Student: The target is a type II toxin-antitoxin system RelE/ParE family toxin from Sphingomonadaceae, possibly one domain of it.

Target sequence: MSSAWTLEFTPRARKQLRKLNPQVSERIVRTLRRDMDAGINPRDTWDPLVGQLTGLWKYRIGDYRAIACVEDDRIVVVVIDVDHRSKVYR

Starting minibinder, 73 residues: DEEEEEFKASEARTARIYRRWIKRMLRNSGIEIPIKLKSLKSYERLFFFILRKIASGDTEDLEEDVEKFLAEQ

Co-folded model of the target and the binder:
């Protein structure tokens, strides 16, 4: 049985999801969990950030974007931000 | 080395994740500053403060900005 990656959400990310339309947030979570349940290495499906942000990852779900850290030693993806793609970090 | 006694186990893990990535972003920017904060919220605020500065290209005074942030905690 292959290693299974765990998907975690920070308190901030959970709060962001609770504020979205429930259909949207359910779709986001289901999409992210589907890849984890399939045993896919997140580095094969998430897009890396670059430059000074090297080591962080992004994933597009429709009009939304998730930002995450990947923790190889714990086999975990930690989602730290979920927001609409049009927003600029502040 | 004092840690927040109020941290739950899961929050302590999340705070350590933020701390590690804060250090990585700073190191990738040529900055080495000791990072020790007392709460998950403080680590989260600092993480996104730095992330936003880098993403917007506002990094000319990044080390000073981080030092000011830490002094205000």
């Amino acid at each position: 049985m292959s290693s299974a990656w765990t998907l975690e959400f920070t308190p901030r990310a959970r709060k962001q999801l609770r504020k979205l339309n429930p259909q949207v947030s359910e779709r986001i979570v289901r999409t992210l969990r589907r890849d984890m349940d399939a045993g896919i290495n997140p580095r094969d499906t998430w897009d890396p950030l670059v430059g000074q942000l090297t080591g962080l990852w992004k994933y597009r779900i429709g009009d939304y974007r998730a930002i995450a850290c990947v923790e190889d030693d714990r086999i975990v993806v930690v989602v730290i931000d979920v927001d609409h793609r049009s927003k600029v970090y502040r | 080395d004092e840690e927040e006694e109020e941290f739950k186990a899961s929050e302590a893990r999340t705070a350590r994740i933020y701390r590690r990535w804060i250090k990585r972003m700073l190191r990738n920017s040529g900055i080495e500053i000791p990072i020790k904060l007392k709460s998950l919220k403080s680590y989260e605020r600092l993480f996104f403060f730095i992330l936003r500065k880098i993403a917007s290209g506002d990094t000319e005074d990044l080390e000073e900005d981080v030092e000011k942030f830490l002094a205000e905690q």

How does the binder sit?

Tutor: It lays two helices against the target. On the first, I17, W21 and M25 cover the target's V78, L56 and L53, while R13 and R20 form salt bridges with its E8 and E71. On the second, F47, F48 and L51 reach the target's L56, I80 and L53. All structures and binding outcomes here are computational estimates, and none has been measured.

Student: What does F48A do? The binder's phenylalanine rests against the target's R12, I80 and D81.

Tutor: Predicted affinity is much higher, and this variant becomes the template, the best design so far and the base for further substitutions. Alanine only grazes R12, but the binder's Y18 now hydrogen-bonds to the target's T10 and the backbone of I80. The large ring probably kept the helices from settling into place.

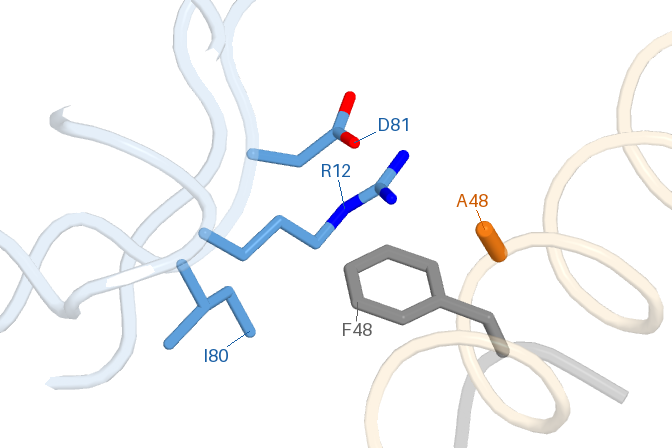
F48A beside the target's R12, I80 and D81, with the old side chain gray, the new one orange and target residues blue. Here and below, any dashes link polar atoms that lie close in one sampled model; the text goes by what most predictions agree on, which may be fewer bonds.

Student: What about E44P, L51A, I54V and A55L together? On the target, E44 hydrogen-bonds to the R12 backbone, L51 meets L53, I67 and D81, I54 meets Q52 and L53, and A55 brushes R65.

Tutor: The variant scores far below the template, and the prediction cannot place it reliably. Proline may distort the helix, and smaller residues at 51 and 54 may leave gaps, but these effects cannot be separated.

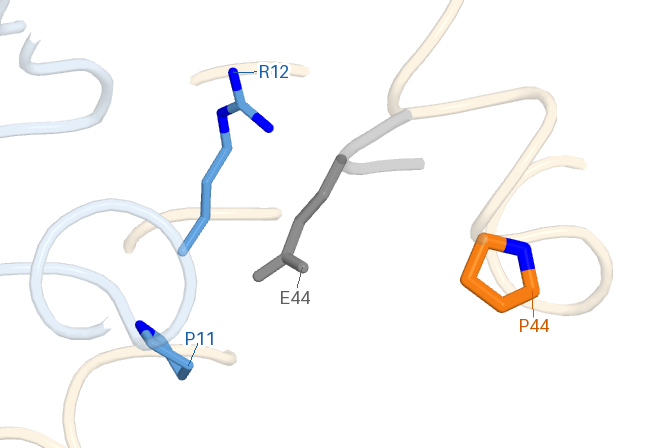
E44P near the target's P11 and R12, with the variant laid onto the earlier design's pose.

Student: And W21N with R52Y? W21 covers the target's G55, L56 and C69, while R52 pairs with its D83 but lies near its positive R12.

Tutor: The pair is computed to be favorable, and both substitutions join the template. N21 keeps contact with L56, and Y52 hydrogen-bonds to the target's R65, D81 and D83. A neutral hydroxyl may suit this patch of mixed charge better than arginine, though either substitution could supply the gain.

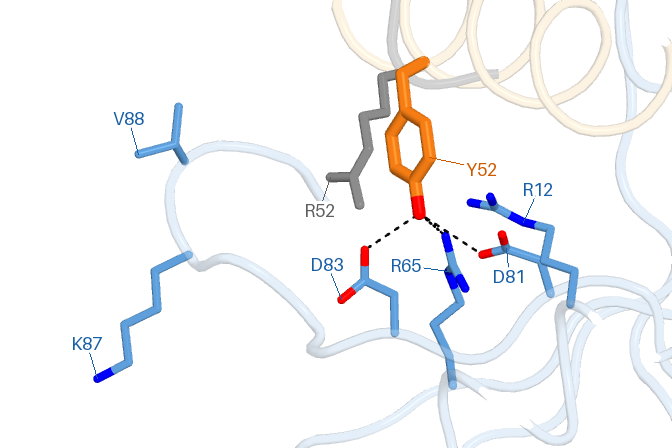
R52Y among the target's R12, R65, D81 and D83.

Student: Suppose we combine N21D, A48F, Y52Q and S56A. N21 touches the target's L56, Y52 has those hydrogen bonds, and A48 and S56 skim its R12 and Y89, respectively.

Tutor: That is expected to hurt greatly. F48 leans on R12 and D81 again, D21 makes only faint contact, and Q52 and A56 make no lasting contact. The binder's Y18 also loses the target's I80, consistent with crowding at 48, although the other substitutions may contribute.

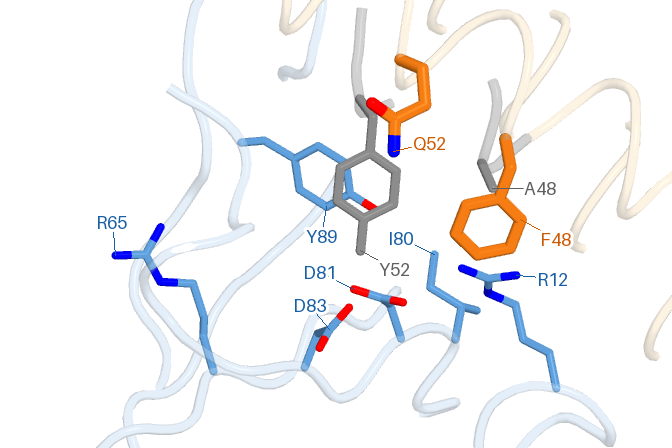
Y52Q and A48F near the target's R12, R65, I80, D81 and D83.

Student: How does N28R fare? The asparagine hydrogen-bonds to the backbone of the target's Q52 and T54.

Tutor: Predicted affinity is about the same, so the template keeps N28. Arginine lies along those two residues without the hydrogen bonds. Its longer side chain may make up the difference, or the bonds may contribute little.

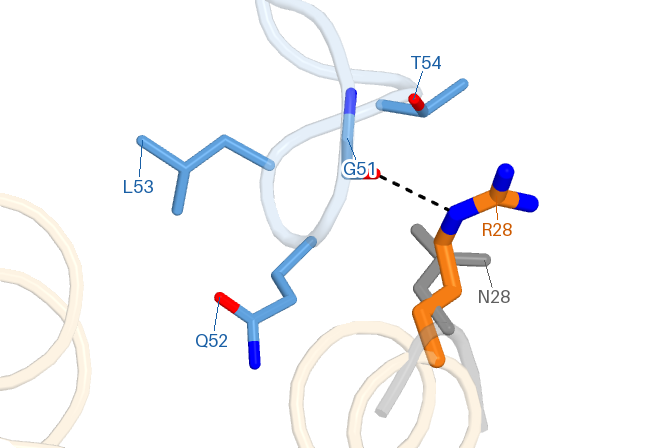
N28R beside the target's Q52, L53 and T54.

Student: What about S56A alone? The serine just reaches the target's Y89.

Tutor: The predicted effect is neutral, and the template stays. Alanine brushes the target's R90 instead, which suggests that this position is peripheral.

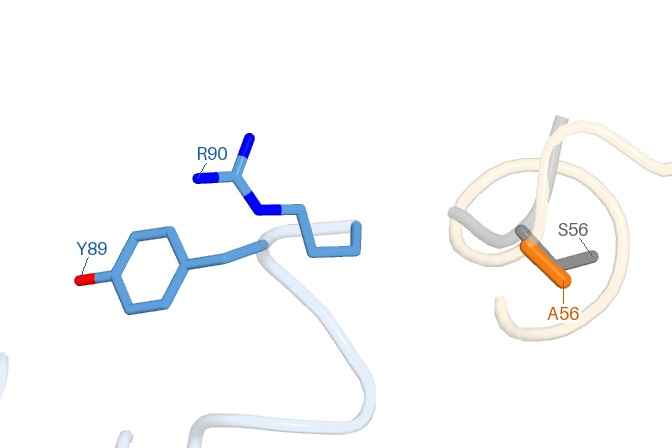
S56A near the target's Y89 and R90.

Student: Take E44Q with A48K. E44 hydrogen-bonds to the backbone of the target's R12, and A48 lightly touches the same arginine.

Tutor: This variant scores far below the template. Q44 preserves the hydrogen bond. K48 forms salt bridges with the target's D81 and D83, but brings positive charge close to R12, and the binder's L51 and Y52 lose their links to D81. Lysine is the likelier cause, since it returns bulk to 48, though it is not tested alone. New salt bridges need not pay for the contacts they displace.

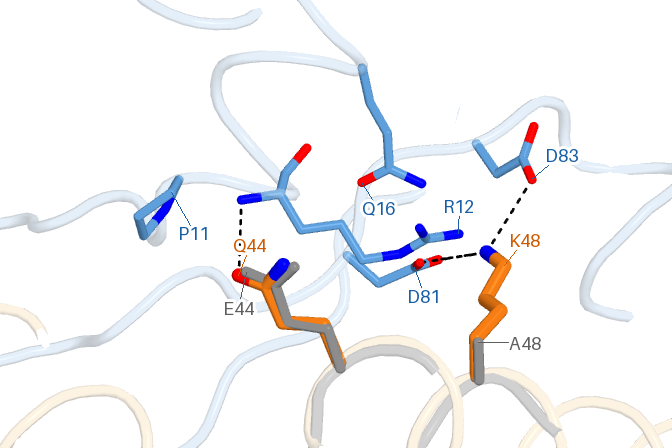
A48K and E44Q around the target's R12, D81 and D83.

Student: What happens with Y18E? The tyrosine lies against the target's T10, R12 and I80, hydrogen-bonding to T10 and the I80 backbone.

Tutor: Predicted affinity is lower. Glutamate finds no steady partner, even with R12 nearby, and the binder's L40 and E44 lose interactions with the target's P11 and R12. Tyrosine probably suits this spot because it offers both a broad ring and a hydrogen-bonding tip.

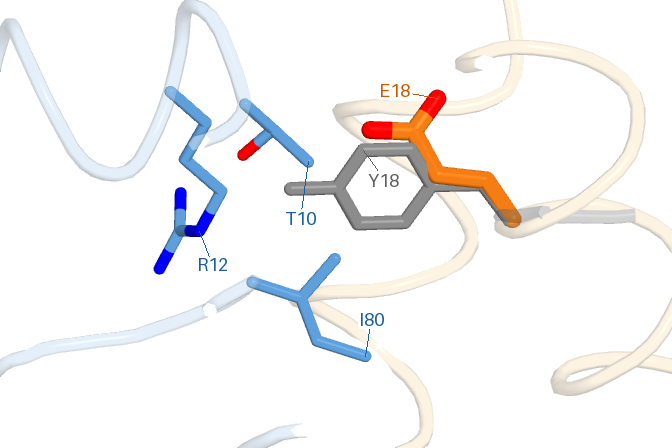
Y18E near the target's T10, R12 and I80.

Student: And L51I? The leucine sits against the target's L53, I67 and D81.

Tutor: It is computed to be strongly unfavorable. Isoleucine only skims the target's L53, L56 and I67, and the binder's Y52 loses its hydrogen bonds to D81 and D83. The two side chains are equal in size, but isoleucine branches nearer the backbone, which probably spoils the fit and unsettles its neighbor.

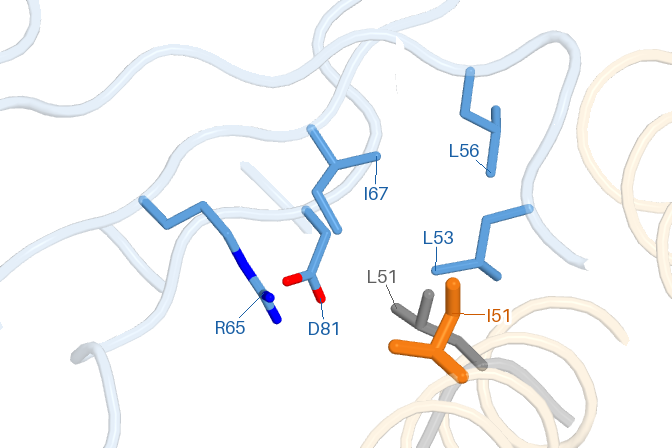
L51I among the target's L53, L56, I67 and D81.

Student: Consider R13D, N21F, F47M and A55M. On the target, R13 lies against the like-charged R74, N21 meets L56, F47 meets L56 and I80, and A55 meets Y89.

Tutor: The predicted effect is negative. F21 adds contact with the target's C69, and M55 reaches its R65, I67 and V88. However, D13 hardly engages R74, M47 gives up L56, and the binder's Y18 loses its hydrogen bond to I80. Those losses may outweigh the added surface, but no single substitution can be blamed.

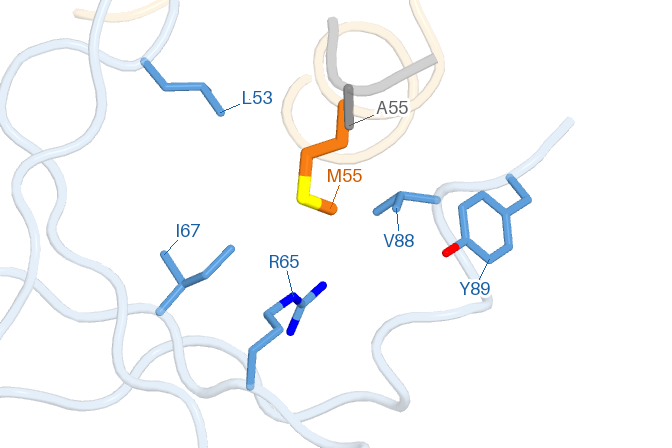
A55M near the target's R65, I67, V88 and Y89.

Student: What if R20N accompanies L51I? R20 forms a salt bridge with the target's E71, and L51 contacts its L53, I67 and D81.

Tutor: Predicted affinity is far lower. The binder shifts, N20 has no stable contact, I51 moves onto the target's L56, and Y18 loses the target's I80. Since L51I alone is already computed to be very costly, this says little about the salt bridge.

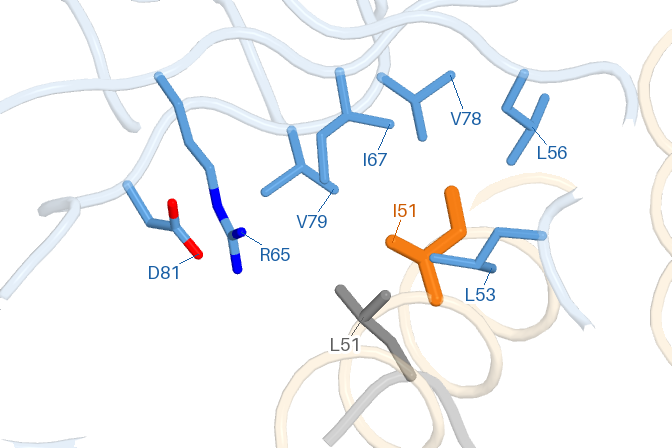
L51I beside the target's L53, L56, I67 and D81.

Student: What does Y52F do? The tyrosine hydrogen-bonds to the target's R65, D81 and D83.

Tutor: It scores below the template. Phenylalanine has no consistent contact with the target. Only the hydroxyl is removed, so that group likely holds the ring against this polar patch.

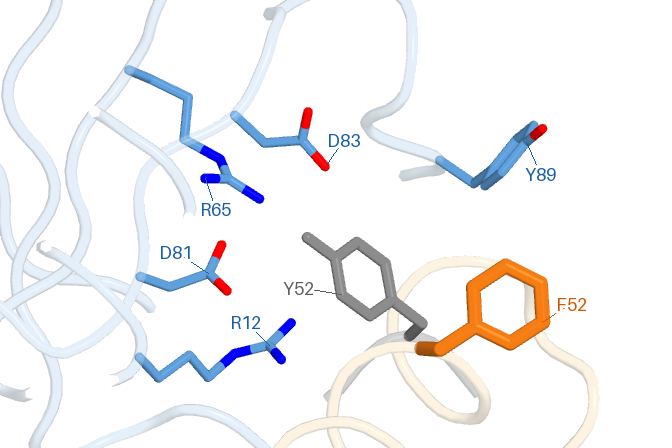
Y52F near the target's R65, D81 and D83.

Student: And L51V, replacing the leucine that contacts the target's L53, I67 and D81?

Tutor: Valine is expected to hurt badly. It only just reaches L53, and the binder's Y52 again loses its hydrogen bonds to D81 and D83. Valine is shorter than leucine and branches early like isoleucine, which supports the idea that this site needs leucine's shape.

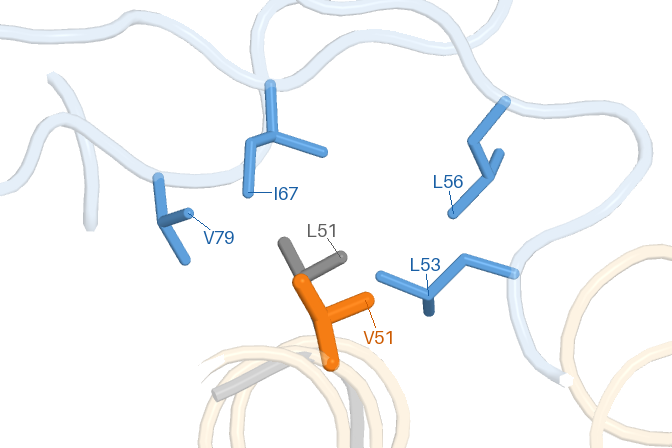
L51V near the target's L53, L56 and I67, with the old binder laid onto the new pose.

Student: How about E6N, T14F, E44H and S56A? E6, in a loop, has no regular contact. T14 touches the target's T10, E44 hydrogen-bonds to its R12 backbone, and S56 brushes its Y89.

Tutor: The combination scores above the template, and all four are carried forward. F14 spreads over the target's E8, T10, P11 and V78, while H44 hydrogen-bonds to R12 and D81 and touches Q16. The binder's R13 gains a salt bridge with the target's E71 as R20 loses its own. N6 remains out of contact and S56A is neutral alone, so F14 and H44 are the likeliest contributors, though neither is isolated.

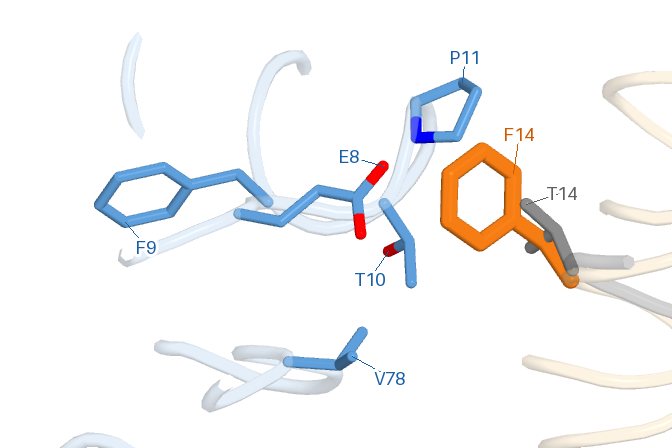
T14F against the target's E8, T10, P11 and V78.

Student: What about R13Y, F14Y, Y18R and F47L? On the target, R13 pairs with E8 and E71, F14 covers the patch around T10, Y18 bonds to T10 and I80, and F47 meets L56, I67 and I80.

Tutor: The predicted effect is strongly negative, and no trustworthy binding arrangement emerges. Removing the salt bridges while altering three aromatic residues plausibly disrupts too much at once, but there are no reliable contacts to show which loss matters.

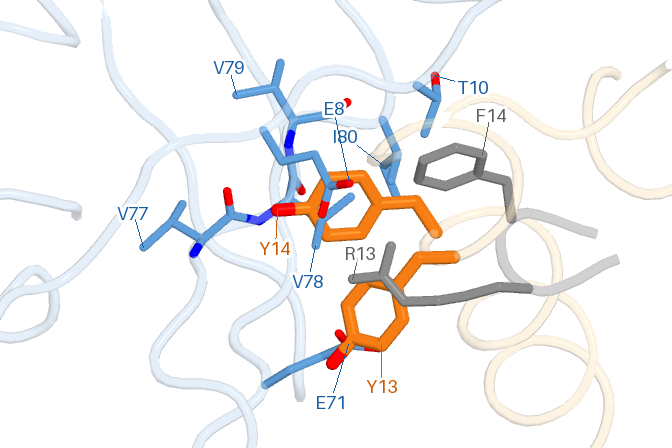
R13Y and F14Y near the target's E8, T10, E71 and V78, with the variant laid onto the earlier design's pose.

Student: And R24S? The arginine hydrogen-bonds to the backbone of the target's T54 and G55.

Tutor: It scores about level with the template, which keeps R24. Serine only brushes the target's Q52 and T54. As with N28R, hydrogen bonds to this loop appear dispensable, perhaps because water can replace them.

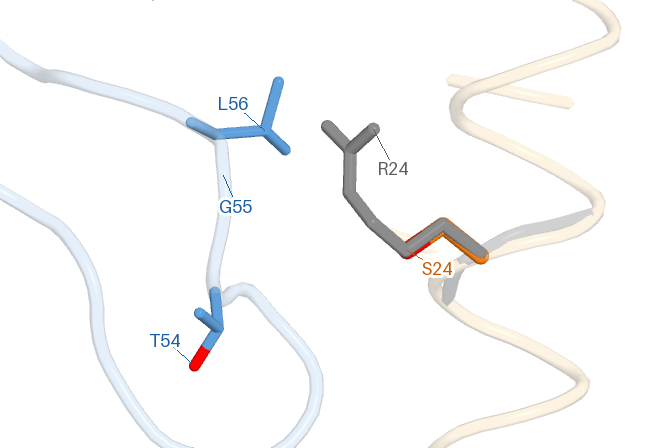
R24S beside the target's T54, G55 and L56.

Student: Which design is best overall?

Tutor: The one carrying E6N, T14F, W21N, E44H, F48A, R52Y and S56A. It scores far above the start, and its interface is predicted with confidence.

Final sequence: DEEEENFKASEARFARIYRRNIKRMLRNSGIEIPIKLKSLKSYHRLFAFILYKIAAGDTEDLEEDVEKFLAEQ

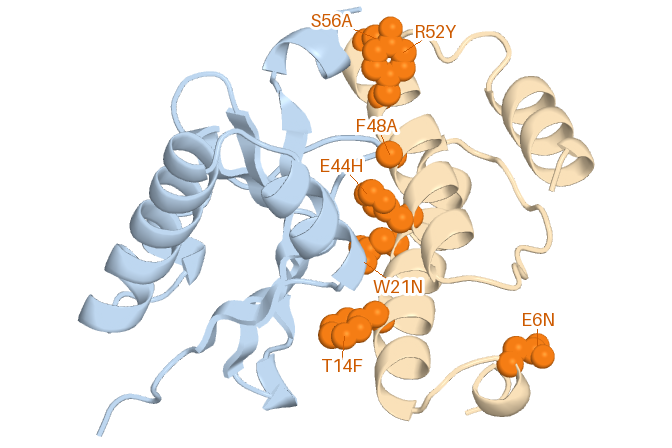
The final complex, with the target pale blue, the binder pale orange and side chains that differ from the start as orange spheres.

Student: So what does this target want from a binder?

Tutor: The predictions favor nonpolar side chains fitted to the target's L53, L56, I67, V78 and I80. The binder's I17, M25, F47 and I54 supply these, with leucine specifically preferred at 51. Position 48 does best with a small alanine, apparently letting tyrosine at 18 reach the target's T10 and I80 backbone. Tyrosine is also favored at 52, although in the final model it rests against the target's K87 and V88 without its earlier hydrogen bonds. Phenylalanine at 14 and histidine at 44 are supported only as part of a combination, and R13 complements the target's acidic E8 and E71.

Positions 24, 28 and 56 tolerate the substitutions tried. The predictions argue against bulk at 48, isoleucine or valine at 51, glutamate at 18 and removing the hydroxyl at 52.